The target is TraJ, a protein from Enterobacterales: MTVVDPARFMYERNHFPSLTDKEFETLVLYCQMMNVQMVADYQNRKPDVIIKHLKSCRQKIGVESDFELYFIVINKFVNFERVFPELTSEQINILAAFSFYPKRSTIARRFDIYRCDIYDELIKIRNNLGIEDLESLRMLFFMKITVFL

The starting binder is an 81-residue minibinder: MSELLKLVYELSKERVAEEAERLARVLAENGGDLDSPEVREAITDLRRAIIFFGLMKLQKKAYAERDPEDLAEEEEERRRR

Modelled complex:
């Protein structure tokens, strides 16, 4: 098994006080395996239990989608400033949100910034990192964060 | 779905199989020693490949939810380059 045992995340556990221990365990395994059946097999449980736990995690954390759930988890586990030392904290937040949220209107609303300001910052980030276009920038983000996981 | 995402998605899927095969070979070469540096490196590489493929599956799913205005803006940005 290539996954890190959820029990080894005792410090990170404190970031999710609303979750039960089993919900937190399920969440961490899902973020590593990205597959409900694999998590179910690992925990020796039925897939329906995993689905129920993930739904509860979404409700308790206050997110509507698996992307948002994953974004919240990764933000607590990855030190993005080490991944992108060239960028300011604000730029890192914008880049991460751009990579995880499909709609810029969602980003604008959740971070209370204008849509045009998001685009302007993304262009600055692209230029600062020397990347060809915004879609390539999105792919770079995912490639780099997996190295630090 | 964009051509880049299609390509990266398929490559990431293939990469998981490649890393699994490499782990099996490295493990056999090291006598099944899970503590050897070579085996631990291969395990880490497989784990990262699995995570990246999972992220690409989520990105593929999310593409259908993208706003046409956002897509048009990104297309125009690409043309200017």
């Amino acid at each position: 098994m290539t996954v890190v045992d959820p029990a080894r995340f005792m410090y990170e556990r404190n970031h999710f006080p609303s979750l039960t221990d089993k919900e937190f365990e399920t969440l961490v395994l899902y973020c590593q395996m990205m597959n409900v059946q694999m998590v179910a097999d690992y925990q020796n449980r039925k897939p329906d239990v995993i689905i129920k736990h993930l739904k509860s995690c979404r409700q308790k954390i206050g997110v509507e989608s698996d992307f948002e759930l994953y974004f919240i988890v990764i933000n607590k586990f990855v030190n993005f400033e080490r991944v992108f030392p060239e960028l300011t904290s604000e730029q890192i937040n914008i880049l991460a949100a751009f990579s995880f949220y499909p709609k810029r209107s969602t980003i604008a609303r959740r971070f209370d910034i204008y849509r045009c300001d998001i685009y302007d910052e993304l262009i600055k980030i692209r230029n600062n990192l020397g990347i060809e276009d915004l879609e390539s920038l999105r792919m770079l983000f995912f490639m780099k964060i997996t190295v630090f996981l | 779905m964009s051509e880049l995402l299609k390509l990266v998605y398929e490559l990431s899927k293939e990469r998981v199989a490649e890393e699994a095969e490499r782990l099996a070979r490295v493990l056999a070469e090291n006598g099944g020693d899970l503590d050897s540096p070579e085996v631990r490196e291969a395990i880490t590489d497989l784990r990262r490949a699995i995570i990246f493929f999972g992220l690409m599956k989520l990105q593929k799913k999310a593409y259908a939810e993208r706003d046409p205005e956002d897509l048009a803006e990104e297309e125009e940005e690409r043309r200017r380059r």

The binder lays helix 2 across a largely hydrophobic patch that includes the target's F67, Y70, M139, F142 and T146. Helix 1 reaches the target's E135 and M139, while acidic helix 3 faces its R104, R115, R126 and R138. Every structure and outcome here comes from computation, and no affinity has been measured. Each candidate is built from, and compared with, the best design so far, the incumbent.

What does E21A/R48H do to the starting binder?

Result: Predicted affinity rises sharply, and both changes enter the incumbent. On helix 2, H48 stays against the target's T146 and V147, though in this model it lacks the arginine's hydrogen bonds to their backbone. Position 21, on helix 1, has no stable contact before or after. The contacts don't explain the gain, and neither change can be credited alone.

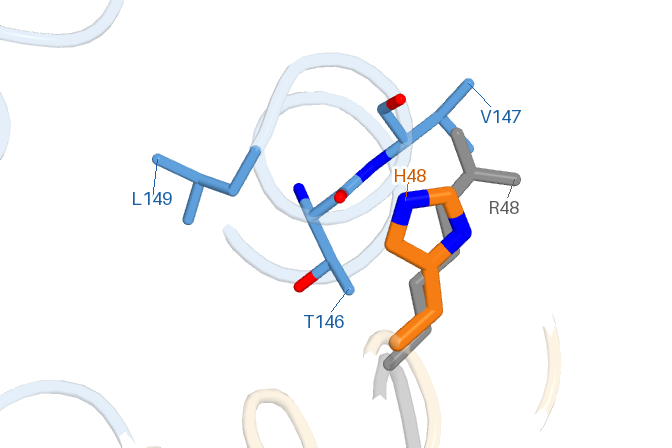
R48H beside the target's T146, V147 and L149, with the old side chain gray, the new one orange and target residues blue. Each close-up shows one of several predicted models, with close polar atoms joined by dashes; some don't hold up in repeat predictions, and the text doesn't count them.

How does E65V fare at the end of helix 2?

Result: It is predicted to weaken binding greatly. The glutamate rests against the target's F67 and P102, whereas valine leaves both and only grazes the target's K103. A short, branched side chain probably lacks the reach.

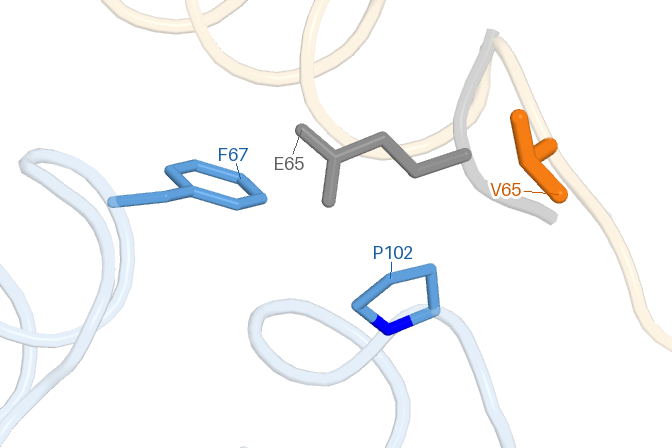
E65V with the target's F67 and P102.

What happens with L5Y/E73Q?

Result: Predicted affinity falls steeply, and the binder can no longer be placed reliably. Its L5 lightly touches the target's E135 and M139, while its E73 forms salt bridges with the target's R104 and R115. Either the added bulk or the lost charge could be responsible.

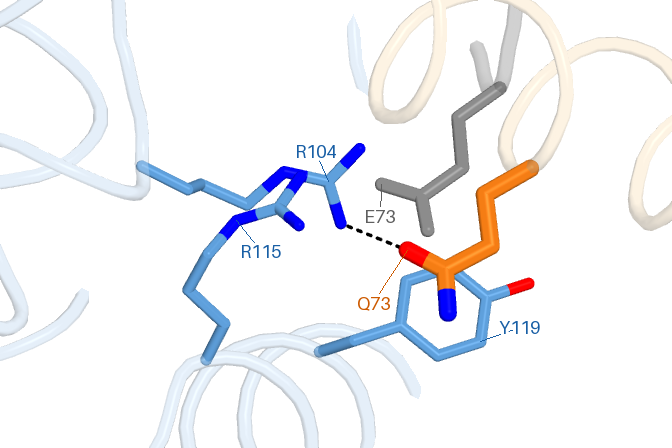
E73Q with the target's R104, R115 and Y119.

What about R47T/G54F, both on helix 2?

Result: The pair is predicted to be strongly deleterious, with no dependable bound arrangement. In the incumbent, R47 lies against the target's V3 and hydrogen-bonds to its L149 backbone, while G54 just brushes its M34. Threonine may be too short, or the new ring too large.

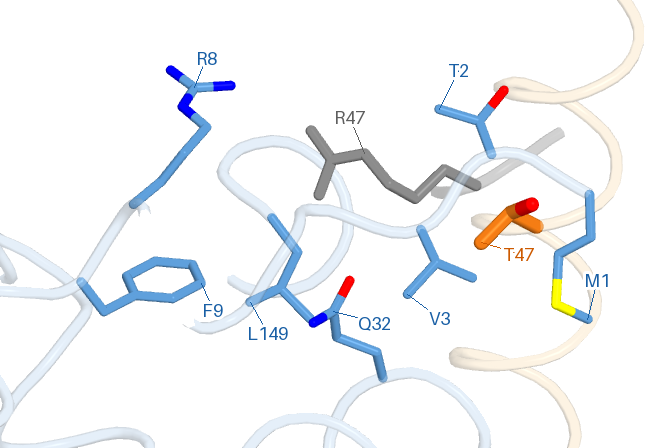
R47T with nearby target residues, including V3, R8 and L149.

Does A64K/R81Q make a difference?

Result: Predicted affinity is higher, and both changes are kept. Position 64 makes no lasting contact either way. At the binder's tip, R81 hydrogen-bonds to the backbone of the target's I131 and E132 but sits near its positive R126. Glutamine makes only light contact. Relieving that repulsion may help, though the lysine could also contribute.

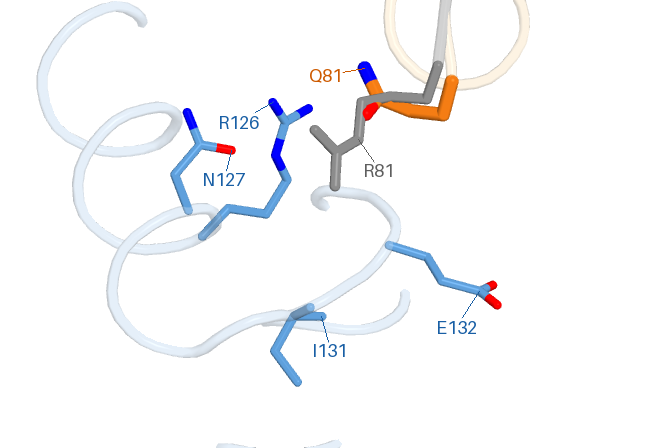
R81Q with the target's R126, I131 and E132.

What does D67E do in the loop before helix 3?

Result: It is predicted to be neutral, and the incumbent stands. The longer acid stays against the target's K103 and adds a hydrogen bond to its S105, with no evident payoff.

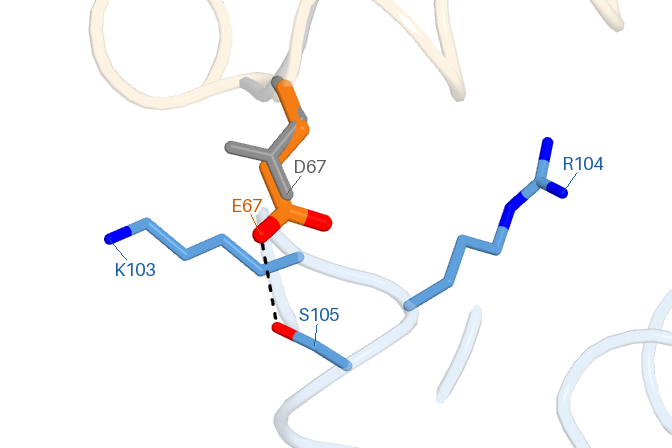
D67E with the target's K103, R104 and S105.

How does helix 2 respond to Q59E?

Result: Predicted affinity is far lower. Q59 lies against the target's F142 and hydrogen-bonds to its S99 backbone. Glutamate loses that bond and sits among the target's F67, M139 and F142. It probably suffers from being unable to donate a hydrogen bond, and from carrying a charge into oily surroundings.

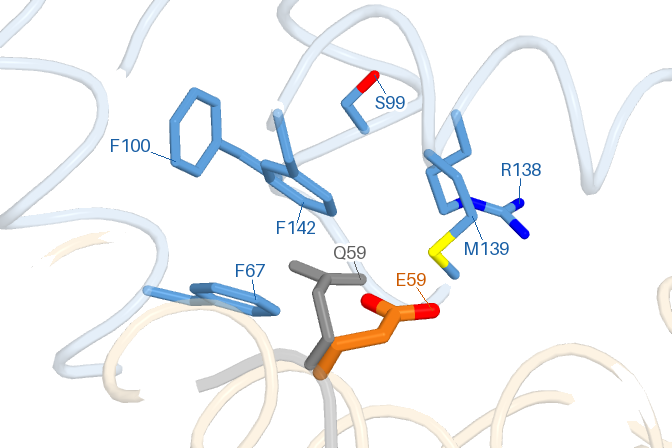
Q59E with nearby target residues, including F67, S99, M139 and F142.

What comes of swapping acids for amides in E65Q/E69Q?

Result: Predicted affinity is essentially unchanged, so the incumbent stays. Q65 keeps the contacts with the target's F67 and P102, and Q69, on helix 3, sits more closely against its R115. Set beside E65V, this suggests that length matters more than charge at position 65.

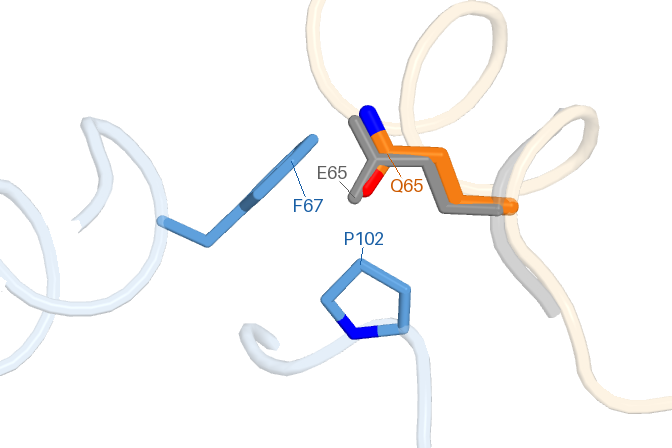
E65Q with the target's F67 and P102.

And L5K, on helix 1?

Result: The change is predicted to weaken binding severely, leaving the binder's placement uncertain. Leucine rests on the target's M139, a hydrophobic partner that probably suits a charged lysine poorly.

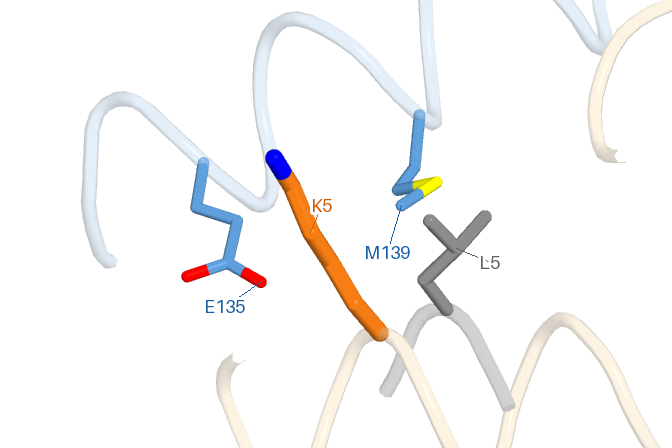
L5K with the target's E135 and M139.

Where does G54P/E65V lead?

Result: Predicted affinity falls a long way, and no reliable complex emerges. G54 skims the target's M33 and M34, and proline there could distort helix 2. However, E65V, which gives up the target's F67 and P102, is already costly alone, so proline's share is unknown.

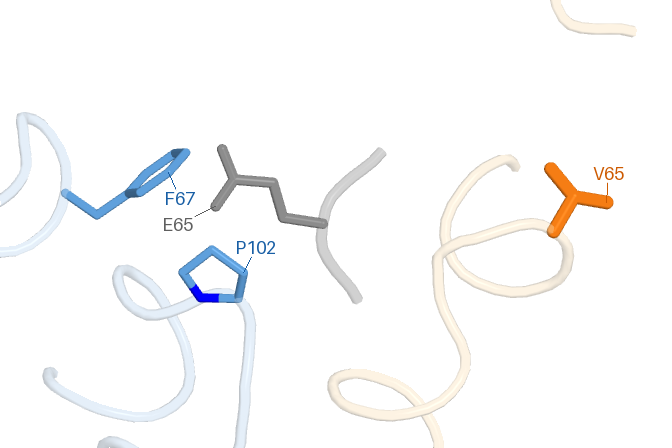
E65V, overlaid on the earlier design's pose, with the target's F67 and P102.

What is the effect of L5P?

Result: Predicted affinity is much lower. Proline contacts the target's E135 instead of M139, and the binder's S2 loses its hydrogen bond to E135. Together with the lysine and tyrosine candidates, this suggests that leucine's fit against M139 is hard to replace.

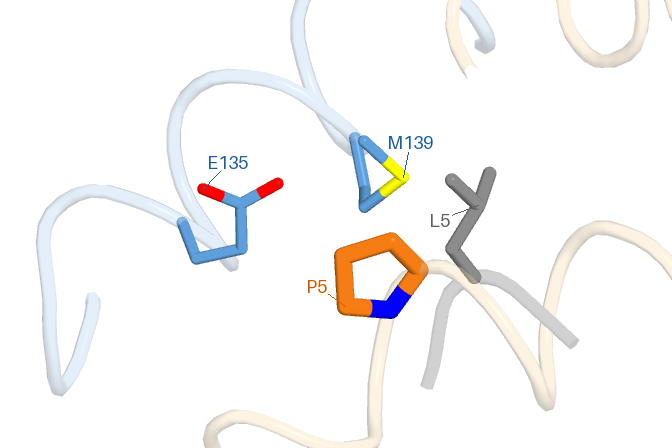
L5P with the target's E135 and M139.

How does Q59V/D67E compare?

Result: It is predicted to be highly deleterious. V59 contacts the target's R138, M139 and F142 but loses the bond to its S99 backbone. E67 gains hydrogen bonds to the target's S105 and a salt bridge with its R115. Since D67E alone is neutral, valine is the likely cause: like glutamate, it has no side-chain donor for S99.

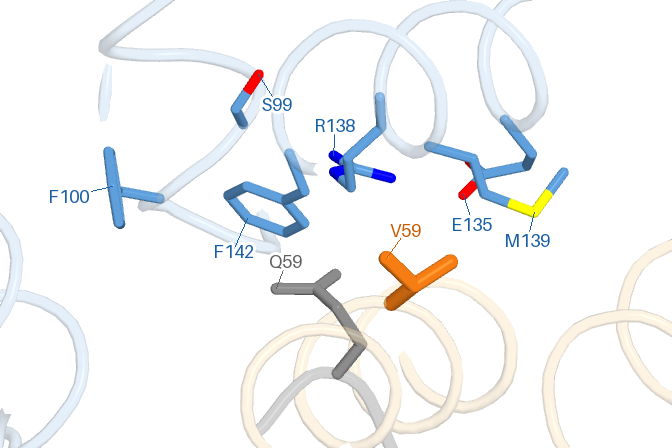
Q59V with nearby target residues, including S99, R138, M139 and F142.

What follows from G54F/R78Q?

Result: Predicted affinity falls. F54 settles against the target's Q32, M33 and M34, while the binder's I51 loses touch with Q32. On helix 3, Q78 stays beside the target's D133 but forfeits the arginine's salt bridge with its E135. Crowding, the missing bridge or both may be at fault.

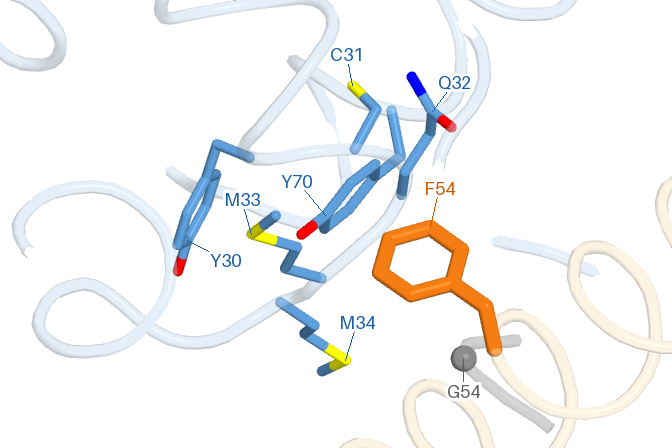
G54F with nearby target residues, including Q32, M33 and M34.

What does I51F do in the middle of helix 2?

Result: It is predicted to strengthen binding, and it joins the incumbent. Isoleucine contacts the target's Q32, T146 and L149. Phenylalanine keeps T146 and L149 and trades Q32 for the target's C31, M34 and I74. The ring appears to fill a hydrophobic recess more completely.

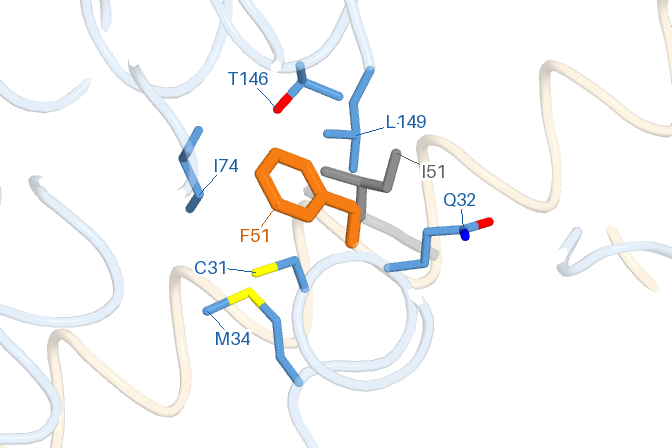
I51F with the target's C31, Q32, M34, I74, T146 and L149.

Does K57R, also on helix 2, matter?

Result: Predicted affinity holds about level, and the change is not kept. Lysine only grazes the target's M34 and N35, while arginine hydrogen-bonds to its M33 backbone. That bond may do little more than replace one to water.

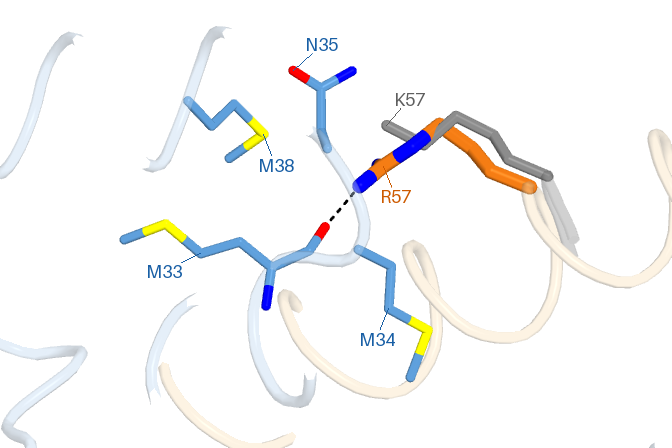
K57R with the target's M33, M34, N35 and M38.

How does I43Y/E74G turn out?

Result: Predicted affinity is lower. On helix 2, isoleucine touches the target's V3, whereas tyrosine spreads over its M1, T2 and V3 and adds hydrogen bonds to the backbone there. On helix 3, glycine gives up E74's contact with the target's F98 and its salt bridges with R104 and R138. Those losses plausibly outweigh anything tyrosine adds, though the changes are not separated.

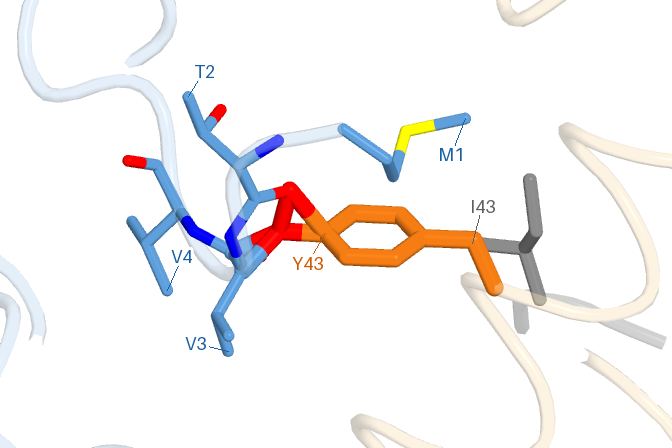
I43Y with the target's M1, T2, V3 and V4.

The best design overall carries E21A/R48H/I51F/A64K/R81Q. Its interface is modelled with confidence, and its predicted affinity is far higher than the starting binder's: MSELLKLVYELSKERVAEEAARLARVLAENGGDLDSPEVREAITDLRHAIFFFGLMKLQKKAYKERDPEDLAEEEEERRRQ

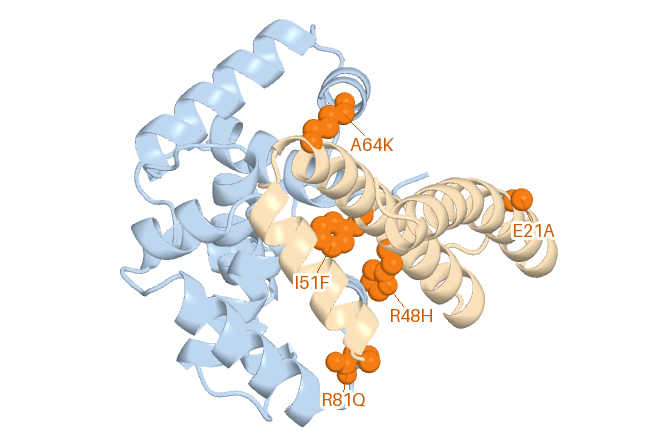
The final complex, with the target pale blue, the binder pale orange and side chains that differ from the start as orange spheres.

For this target, the predictions favor a hydrophobic face on helix 2. The binder's F51 reaches toward the target's C31, M34 and I74, while its F52, L55, M56 and L58 cover the patch around the target's F142 and F67. They also favor leucine at binder position 5 against the target's M139, glutamine at 59 to bond with the target's S99 backbone, and a long side chain at 65, glutamate or glutamine, for the target's F67 and P102.

On helix 3, the binder's acidic D70, E73, E74 and E77 pair with target arginines and look worth keeping, though none is tested alone. The same caution applies to keeping G54, R47 and R78, and to the gains that arrive with H48 and Q81.

The predictions argue against lysine or proline at binder position 5, glutamate or valine at 59, and valine at 65. Extra hydrogen bonds from positions 57 and 67 bring no computed benefit, so a new contact is not in itself a reason to keep a change.